# Shaping a minibinder against a VapC toxin

The target is a VapC family ribonuclease toxin from Actinomycetes: MILLDVNVWLPVLRADHEQHTLVTRWLDGLVERGEEIGVSELALSGAVRILTHPGIFVPPSDPTAVLDACRRALEAPSARVVRAGARHWRIFDRLVREAAARGNDVPDAFHAALAIEHGATLASFDRGLARFAELRLVAPSA

The starting design is a 77-residue helical minibinder: GPLEEARELIKEYQDKLDDPDVQDILEYMKWQSDIIEDDEPLEKVVELLKKYKGKLSKEGIEELMKEFREFIKKVFQ

The two are predicted to dock like this:
Amino acid sequence: MILLDVNVWLPVLRADHEQHTLVTRWLDGLVERGEEIGVSELALSGAVRILTHPGIFVPPSDPTAVLDACRRALEAPSARVVRAGARHWRIFDRLVREAAARGNDVPDAFHAALAIEHGATLASFDRGLARFAELRLVAPSA
Amino acid sequence: GPLEEARELIKEYQDKLDDPDVQDILEYMKWQSDIIEDDEPLEKVVELLKKYKGKLSKEGIEELMKEFREFIKKVFQ
Repeated sequence: MILLDVNVWLPVLRADHEQHTLVTRWLDGLVERGEEIGVSELALSGAVRILTHPGIFVPPSDPTAVLDACRRALEAPSARVVRAGARHWRIFDRLVREAAARGNDVPDAFHAALAIEHGATLASFDRGLARFAELRLVAPSA
Repeated sequence: GPLEEARELIKEYQDKLDDPDVQDILEYMKWQSDIIEDDEPLEKVVELLKKYKGKLSKEGIEELMKEFREFIKKVFQ
């Protein structure tokens, strides 16, 4: 299973994004090979925040349209909804301590713990996530 | 590096610039730097934060955000 980080959802959910074609083709290849796509409501909420940000996207995405796309992503046949389960907090606690994560780096540990709990690889462009030694990490690529 | 420098500048300015919008811009620029494998987006964040040092009135913050928006539009759109 491949779990998508916030920064991977941005190009998926916005058709004029520079990385849209690259990421969607990469995902299509994974689905064609029978890979499950992990969908986190937390990651989707982060994507909504960034896509509707008028300082980042011009024009900012319409919140209603983005939320409709998020619902379709959650309901897709290849999608598996990923939520914090019984082991998540213990994994998160360990990641924060081992990486000495602080402040704005702490939410990264939450996403990493979701992937680890579900035996998933986290798809992200964020190279800083490699600081979590237990995390399997992949960047979308051609 | 420029990410750490930008984080320090934002923290230094937190009385005036504790703005979620700037944190989101920094995170986006970090991702763009990682995608293109070049620190130019992060270096631009540092340049603009330094340019507005001591100029963070309501009007100064609005101008800072306008410059971020213009840079992102020019380079990534």

The site mixes the target's nonpolar V6, L10, I50, I56, F57 and F125 with its polar H53 and charged R49, D105, D108, D126 and R127. The binder lays its second helix across this surface, flanked by its first and fourth.

Every structure and every shift in binding here comes from computation, not experiment. Each step modifies the incumbent, the best design so far. The residues being changed are always the binder's.

## 1. Positions 7, 24 and 69

Q: What do R7→K, D24→W and R69→K do to the starting design?

A: They are predicted to destabilize the complex severely, and no reliable pose emerges. D24 forms a salt bridge with target R49, which a bulky, neutral tryptophan cannot supply. Shortening the arginines that meet target D105, P54 and V58 may also contribute.

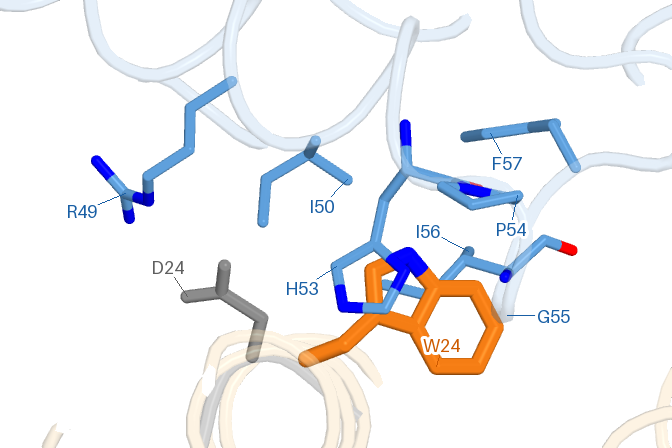
D24→W laid onto the earlier pose near target R49, I50 and H53, with the old side chain gray, the new one orange and target residues blue. Dashes in these pictures mark polar contacts in a single prediction; the text counts only contacts that most of the models share.

## 2. Positions 3, 31 and 46

Q: How does the binder respond to L3→Q, W31→Y and V46→I?

A: Computed binding goes up sharply, making this the incumbent. Unlike the leucine, Q3 reaches target R127, packing and hydrogen-bonding there. Y31 gives up tryptophan's contacts with target V6 and D126 but meets F125 and hydrogen-bonds to H17. Position 46 stays off the interface. The pose also shifts: binder R7 moves from target D105 to D126, and binder K11 takes over D105. No single change can claim the gain.

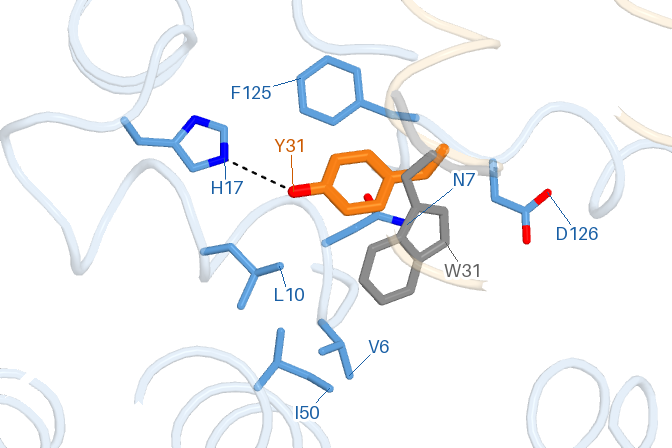
W31→Y beside target V6, N7, L10, H17 and F125.

## 3. Positions 21 and 24

Q: What follows from D21→N and D24→E in helix 2?

A: The variant is a much poorer predicted binder. N21 lacks the backbone hydrogen bond that D21 makes to target H53. The longer E24 still pairs with target R49 but leaves I50. Charge alone seems insufficient here, and the aspartates' exact fit may matter.

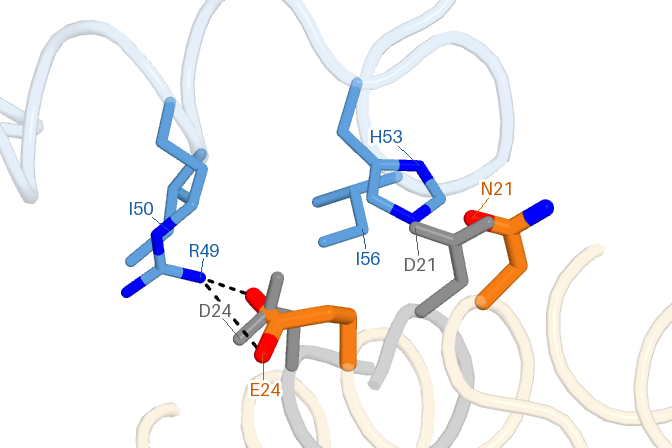
D21→N and D24→E near target R49, I50 and H53.

## 4. Positions 3, 23 and 24

Q: What if D24→E comes with Q3→S and Q23→M?

A: Computed binding drops steeply, leaving no dependable pose. Serine is probably too short to reach target R127 as Q3 does, and methionine is a poor substitute for Q23's hydrogen bond to target N104. E24 features in another loss, again in company.

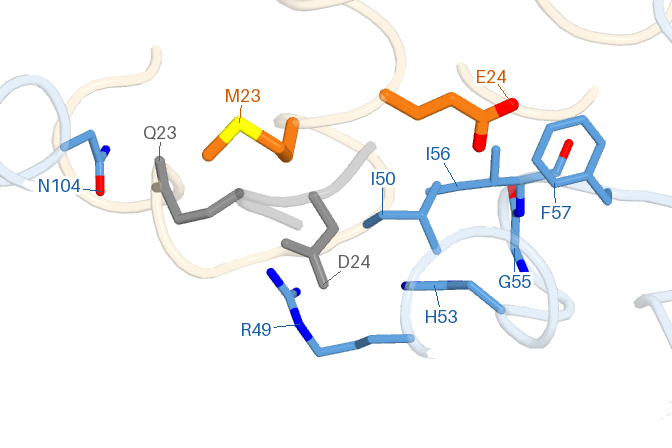
D24→E and Q23→M laid onto the earlier pose near target R49, H53 and N104.

## 5. Positions 27 and 32

Q: How do two leucines, E27→L and Q32→L, fare?

A: They are predicted to destabilize the complex. L27 removes a negative charge near target D108 and D126, but neither leucine finds a steady partner, and Q32's light touch on target H17 and Q19 disappears. Binder Q3 and D34 also loosen their hold on target R127, which may outweigh any electrostatic relief.

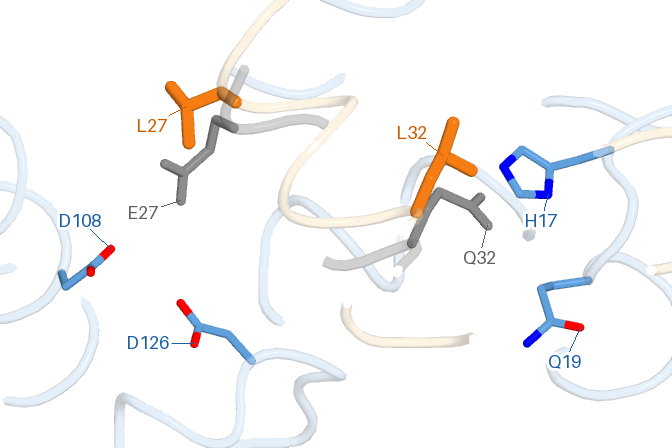
E27→L and Q32→L with target H17, Q19, D108 and D126.

## 6. Positions 21, 25 and 65

Q: What comes of D21→I, I25→V and M65→I?

A: This is a far poorer predicted binder, with no trustworthy pose. In the incumbent, these residues cover target H53, G55 and I56. Valine shortens the reach of position 25, while isoleucines replace a polar residue and a flexible one, so the patch may no longer fit.

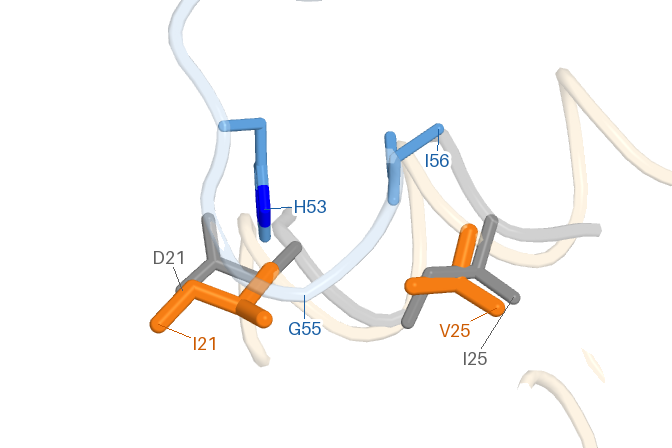
I25→V and D21→I beside target H53, G55 and I56.

## 7. Positions 3 and 35

Q: Where do Q3→Y and I35→A lead?

A: Computed binding falls a long way, and the model cannot place the binder with confidence. Alanine offers little of the surface that I35 rests against target Q19 and F125, and a rigid ring may not reproduce Q3's approach to target R127.

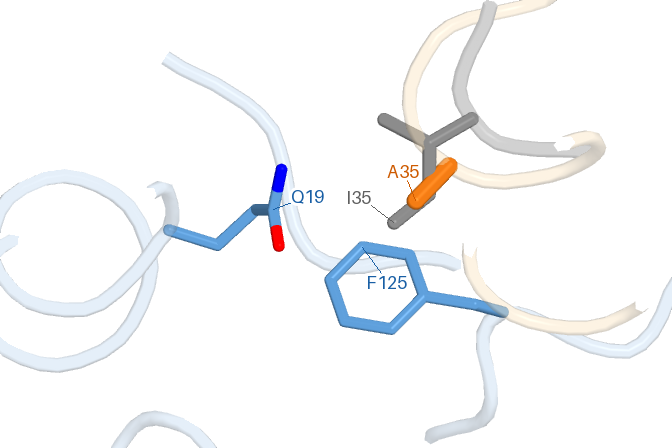
I35→A near target Q19 and F125.

## 8. Positions 3 and 30

Q: And Q3→Y paired with K30→R?

A: The pair is predicted to destabilize the complex greatly, again without a settled pose. K30 has no steady target partner in the incumbent, and arginine keeps its charge. Suspicion therefore falls on tyrosine replacing Q3 at target R127, though that change is never tested alone.

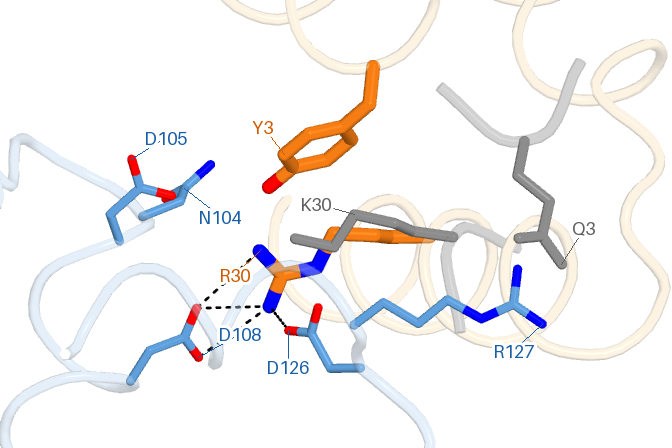
K30→R and Q3→Y with target D105, D108, D126 and R127.

## 9. Positions 30 and 32

Q: What is the effect of K30→E and Q32→V?

A: Computed binding goes down heavily. Neither new residue steadily touches the target, so direct contacts explain little. Reversing the charge near the target's acidic D126 may hurt. As in step 5, binder Q3 stops packing against target R127, and binder D34 loses a hydrogen bond to its backbone.

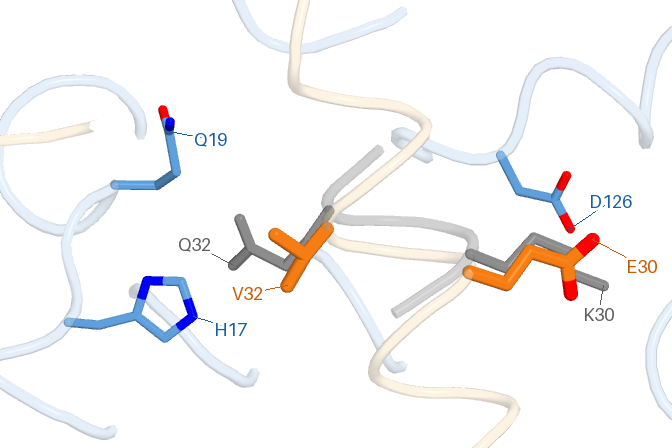
Q32→V and K30→E near target H17, Q19 and D126.

## 10. Positions 27 and 31

Q: What happens with E27→Q and Y31→W?

A: The result is a better predicted binder and becomes the incumbent, retaining Q3 and I46. Glutamine removes the negative charge beside target D108 and D126 while staying polar, unlike the earlier leucine. The restored tryptophan spreads over target V6, N7, L10 and D126, giving up tyrosine's contacts with H17 and F125. Reduced repulsion, broader packing or both could explain the gain.

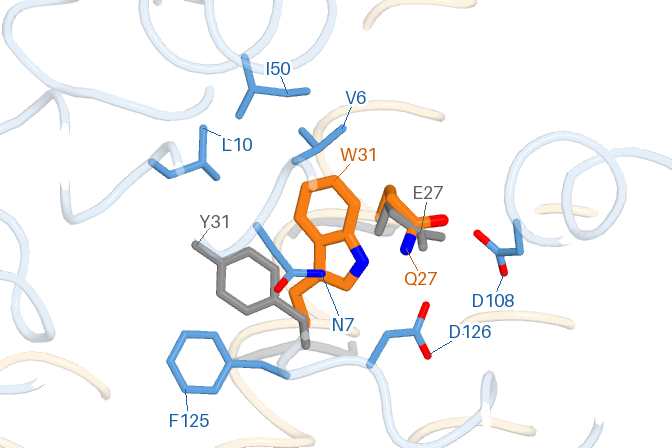
Y31→W and E27→Q with target V6, N7, L10, D108 and D126.

## 11. Positions 7 and 25

Q: How does the new incumbent take R7→K and I25→L?

A: Computed binding declines. K7 only grazes target R127 and G128, losing arginine's salt bridge to D126, although binder K30 now pairs there. L25 keeps isoleucine's partners, but binder R69 loses its hydrogen bond to the backbone of target I56. Arginine's longer reach may matter at position 7.

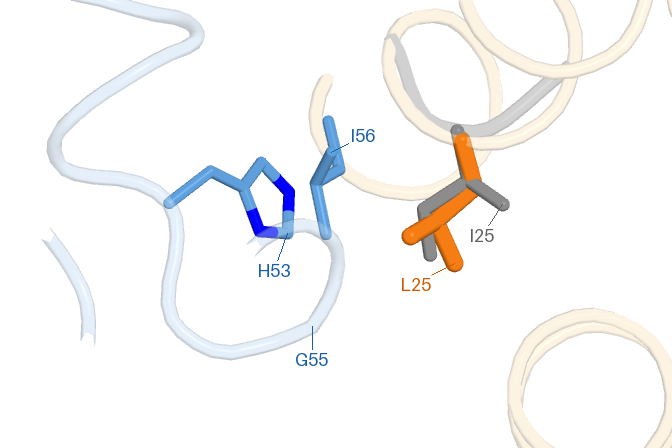
I25→L beside target H53, G55 and I56.

## 12. Positions 14, 25 and 35

Q: What about Q14→N, I25→L and I35→V?

A: Together they are predicted to destabilize the complex. N14 still brushes target N104, and V35 still meets target Q19 and F125. However, L25 leaves target H53, and binder R7 loses target D126. A new hydrogen bond from binder Q32 to target Q19 apparently cannot compensate.

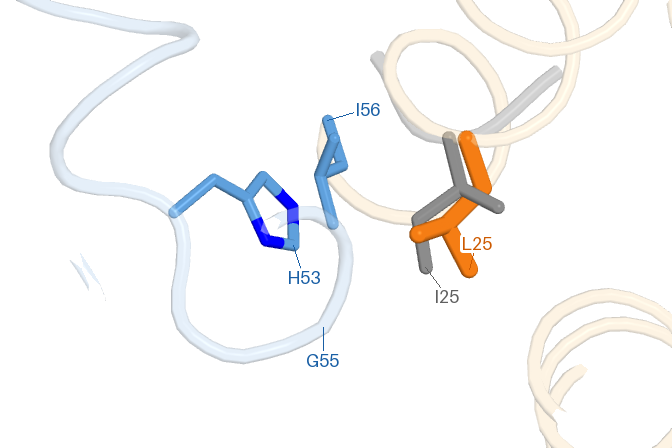
I25→L with target H53, G55 and I56.

## 13. Positions 31 and 62

Q: What do W31→G and E62→D bring?

A: They give a much poorer predicted binder. Position 62 has no steady target contact before or after, which points to the glycine. It abandons tryptophan's packing on target V6, N7, L10 and D126, merely skims F125, and may also weaken the helix.

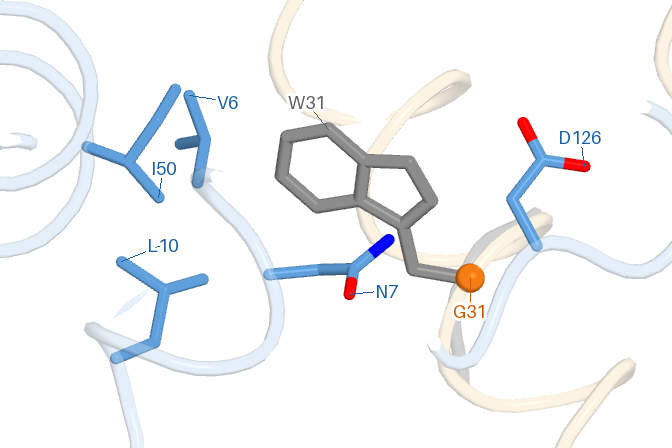
W31→G near target V6, N7, L10 and D126.

## 14. Positions 3, 7 and 31

Q: How does the combination Q3→L, R7→E and W31→I perform?

A: Computed binding plunges, and no credible pose remains. Leucine cannot make Q3's hydrogen bond to target R127, glutamate should repel the target D126 that R7 attracts, and isoleucine is much smaller than tryptophan. Any of these could be responsible.

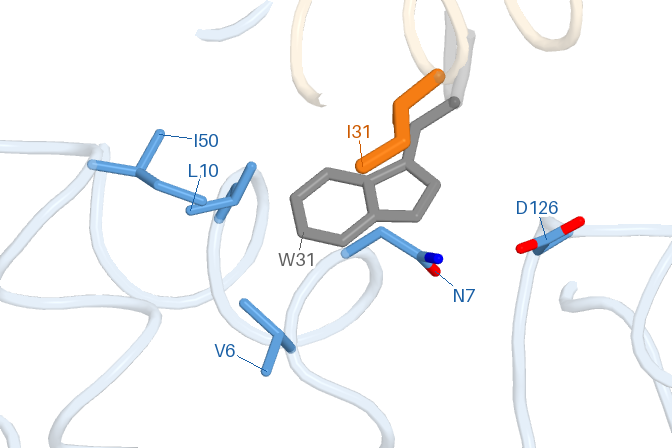
W31→I beside target V6, N7, L10 and D126.

## 15. Positions 32 and 34

Q: What results from Q32→R and D34→E?

A: The changes are predicted to destabilize the complex strongly. R32 gains a salt bridge with target E18, and E34 gains one with target R127. Yet D34's backbone-mediated hydrogen bonds to R127 vanish, as do binder Q3's contacts there and binder D21's hydrogen bond to target H53. The new charge pairs seem to cost the surrounding fit.

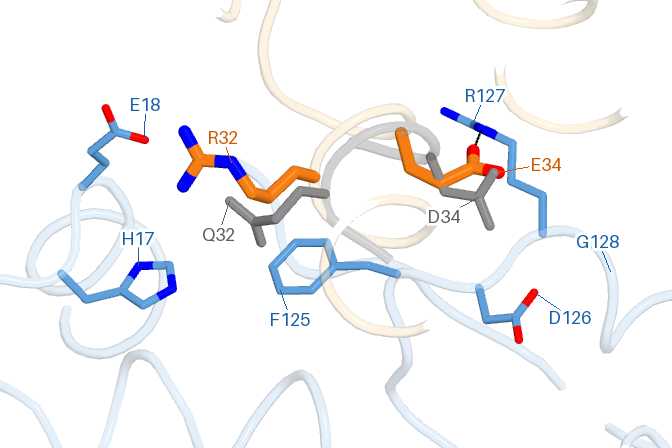
D34→E and Q32→R with target E18, F125, D126 and R127.

## 16. Positions 31, 34 and 35

Q: How do W31→Y, D34→S and I35→A work out?

A: Computed binding goes down. Y31 still packs on target V6, N7 and L10, trading D126 for I50. S34 makes only glancing contact with target R127, and A35 keeps target F125 but loses Q19. The smaller side chains probably give up more than binder K30 recovers by pairing with target D108 and D126.

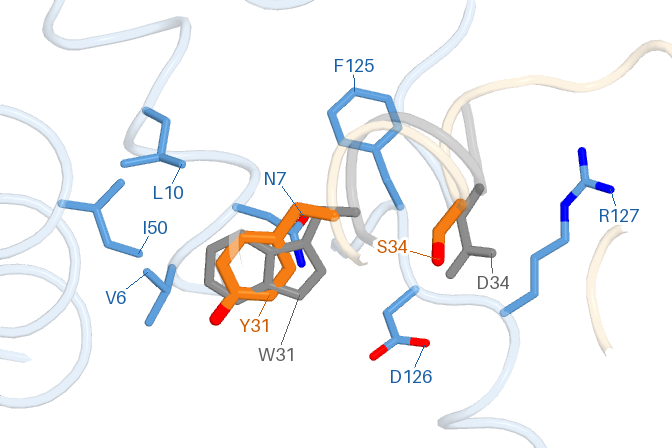
W31→Y and D34→S near target V6, L10, I50 and R127.

## 17. Positions 21, 34 and 72

Q: What do D21→E, D34→N and I72→V yield?

A: The variant is a poorer predicted binder. Asparagine removes a negative charge near target D126 but loses D34's hydrogen bonds to R127, perhaps the greater cost. E21 keeps its backbone bond to target H53 without the packing, while V72 still meets target E18. Binder R7 also loses its salt bridge.

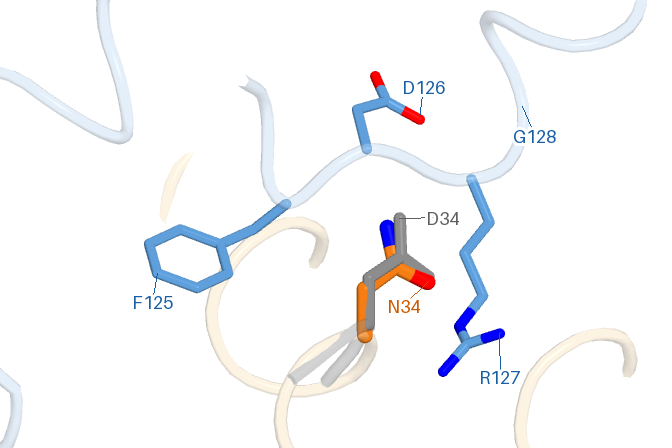
D34→N beside target F125, D126 and R127.

## 18. Positions 23 and 35

Q: What is the outcome of Q23→N and I35→W?

A: They are predicted to destabilize the complex. N23 preserves the hydrogen bond to target N104, and W35 adds target L22 to isoleucine's partners, Q19 and F125. These contacts do not explain the decline, though binder R7's lost salt bridge to target D126 might.

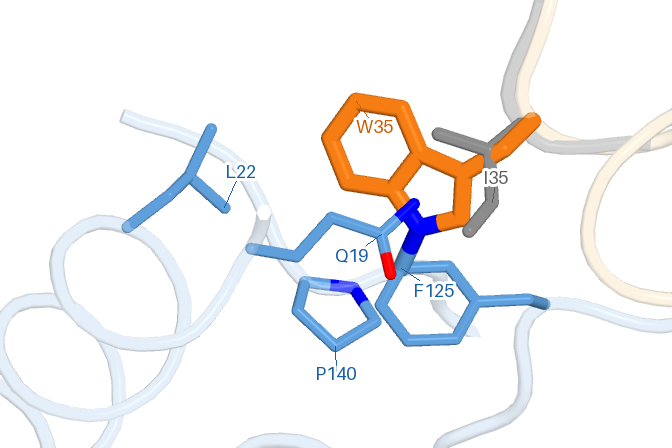
I35→W with target Q19, L22 and F125.

## What this target wants

The best design is the one from step 10: GPQEEARELIKEYQDKLDDPDVQDILQYMKWQSDIIEDDEPLEKVIELLKKYKGKLSKEGIEELMKEFREFIKKVFQ

It is a far better predicted binder than the start and differs from it only by L3→Q, E27→Q and V46→I.

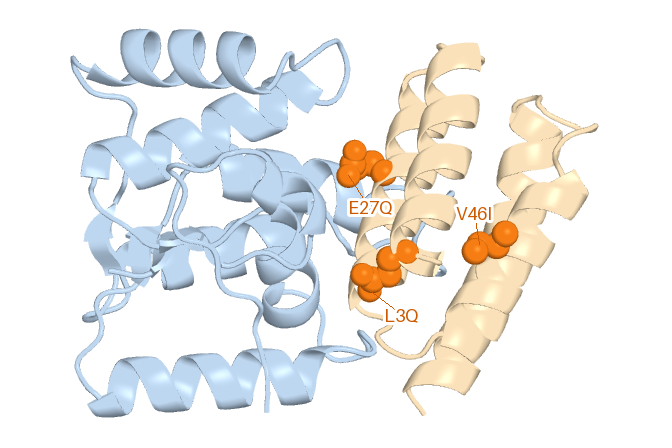
The final complex, with the target pale blue, the binder pale orange and the side chains that differ from the start as orange spheres.

Because the changes come in groups, each preference is an inference. The predictions favor a large aromatic at binder position 31, as in W31 on target V6, N7 and L10. Binder Y28 packs alongside on target L10, I56 and F57, though it is never varied. Isoleucines suit binder position 25, against target H53, G55 and I56, and position 35, against target Q19 and F125.

Around that core, the predictions favor precise polar contacts: binder Q3 and D34 on target R127, R7 on target D126, K11 on target D105, D21 on target H53, and D24 on target R49. Neutral, polar glutamine appears to suit binder position 27, beside the target's acidic patch.

They argue against shrinking position 31, swapping the aspartates at 21, 24 and 34 even for close relatives, and adding salt bridges or bulk at the expense of the hold on target D126 and R127.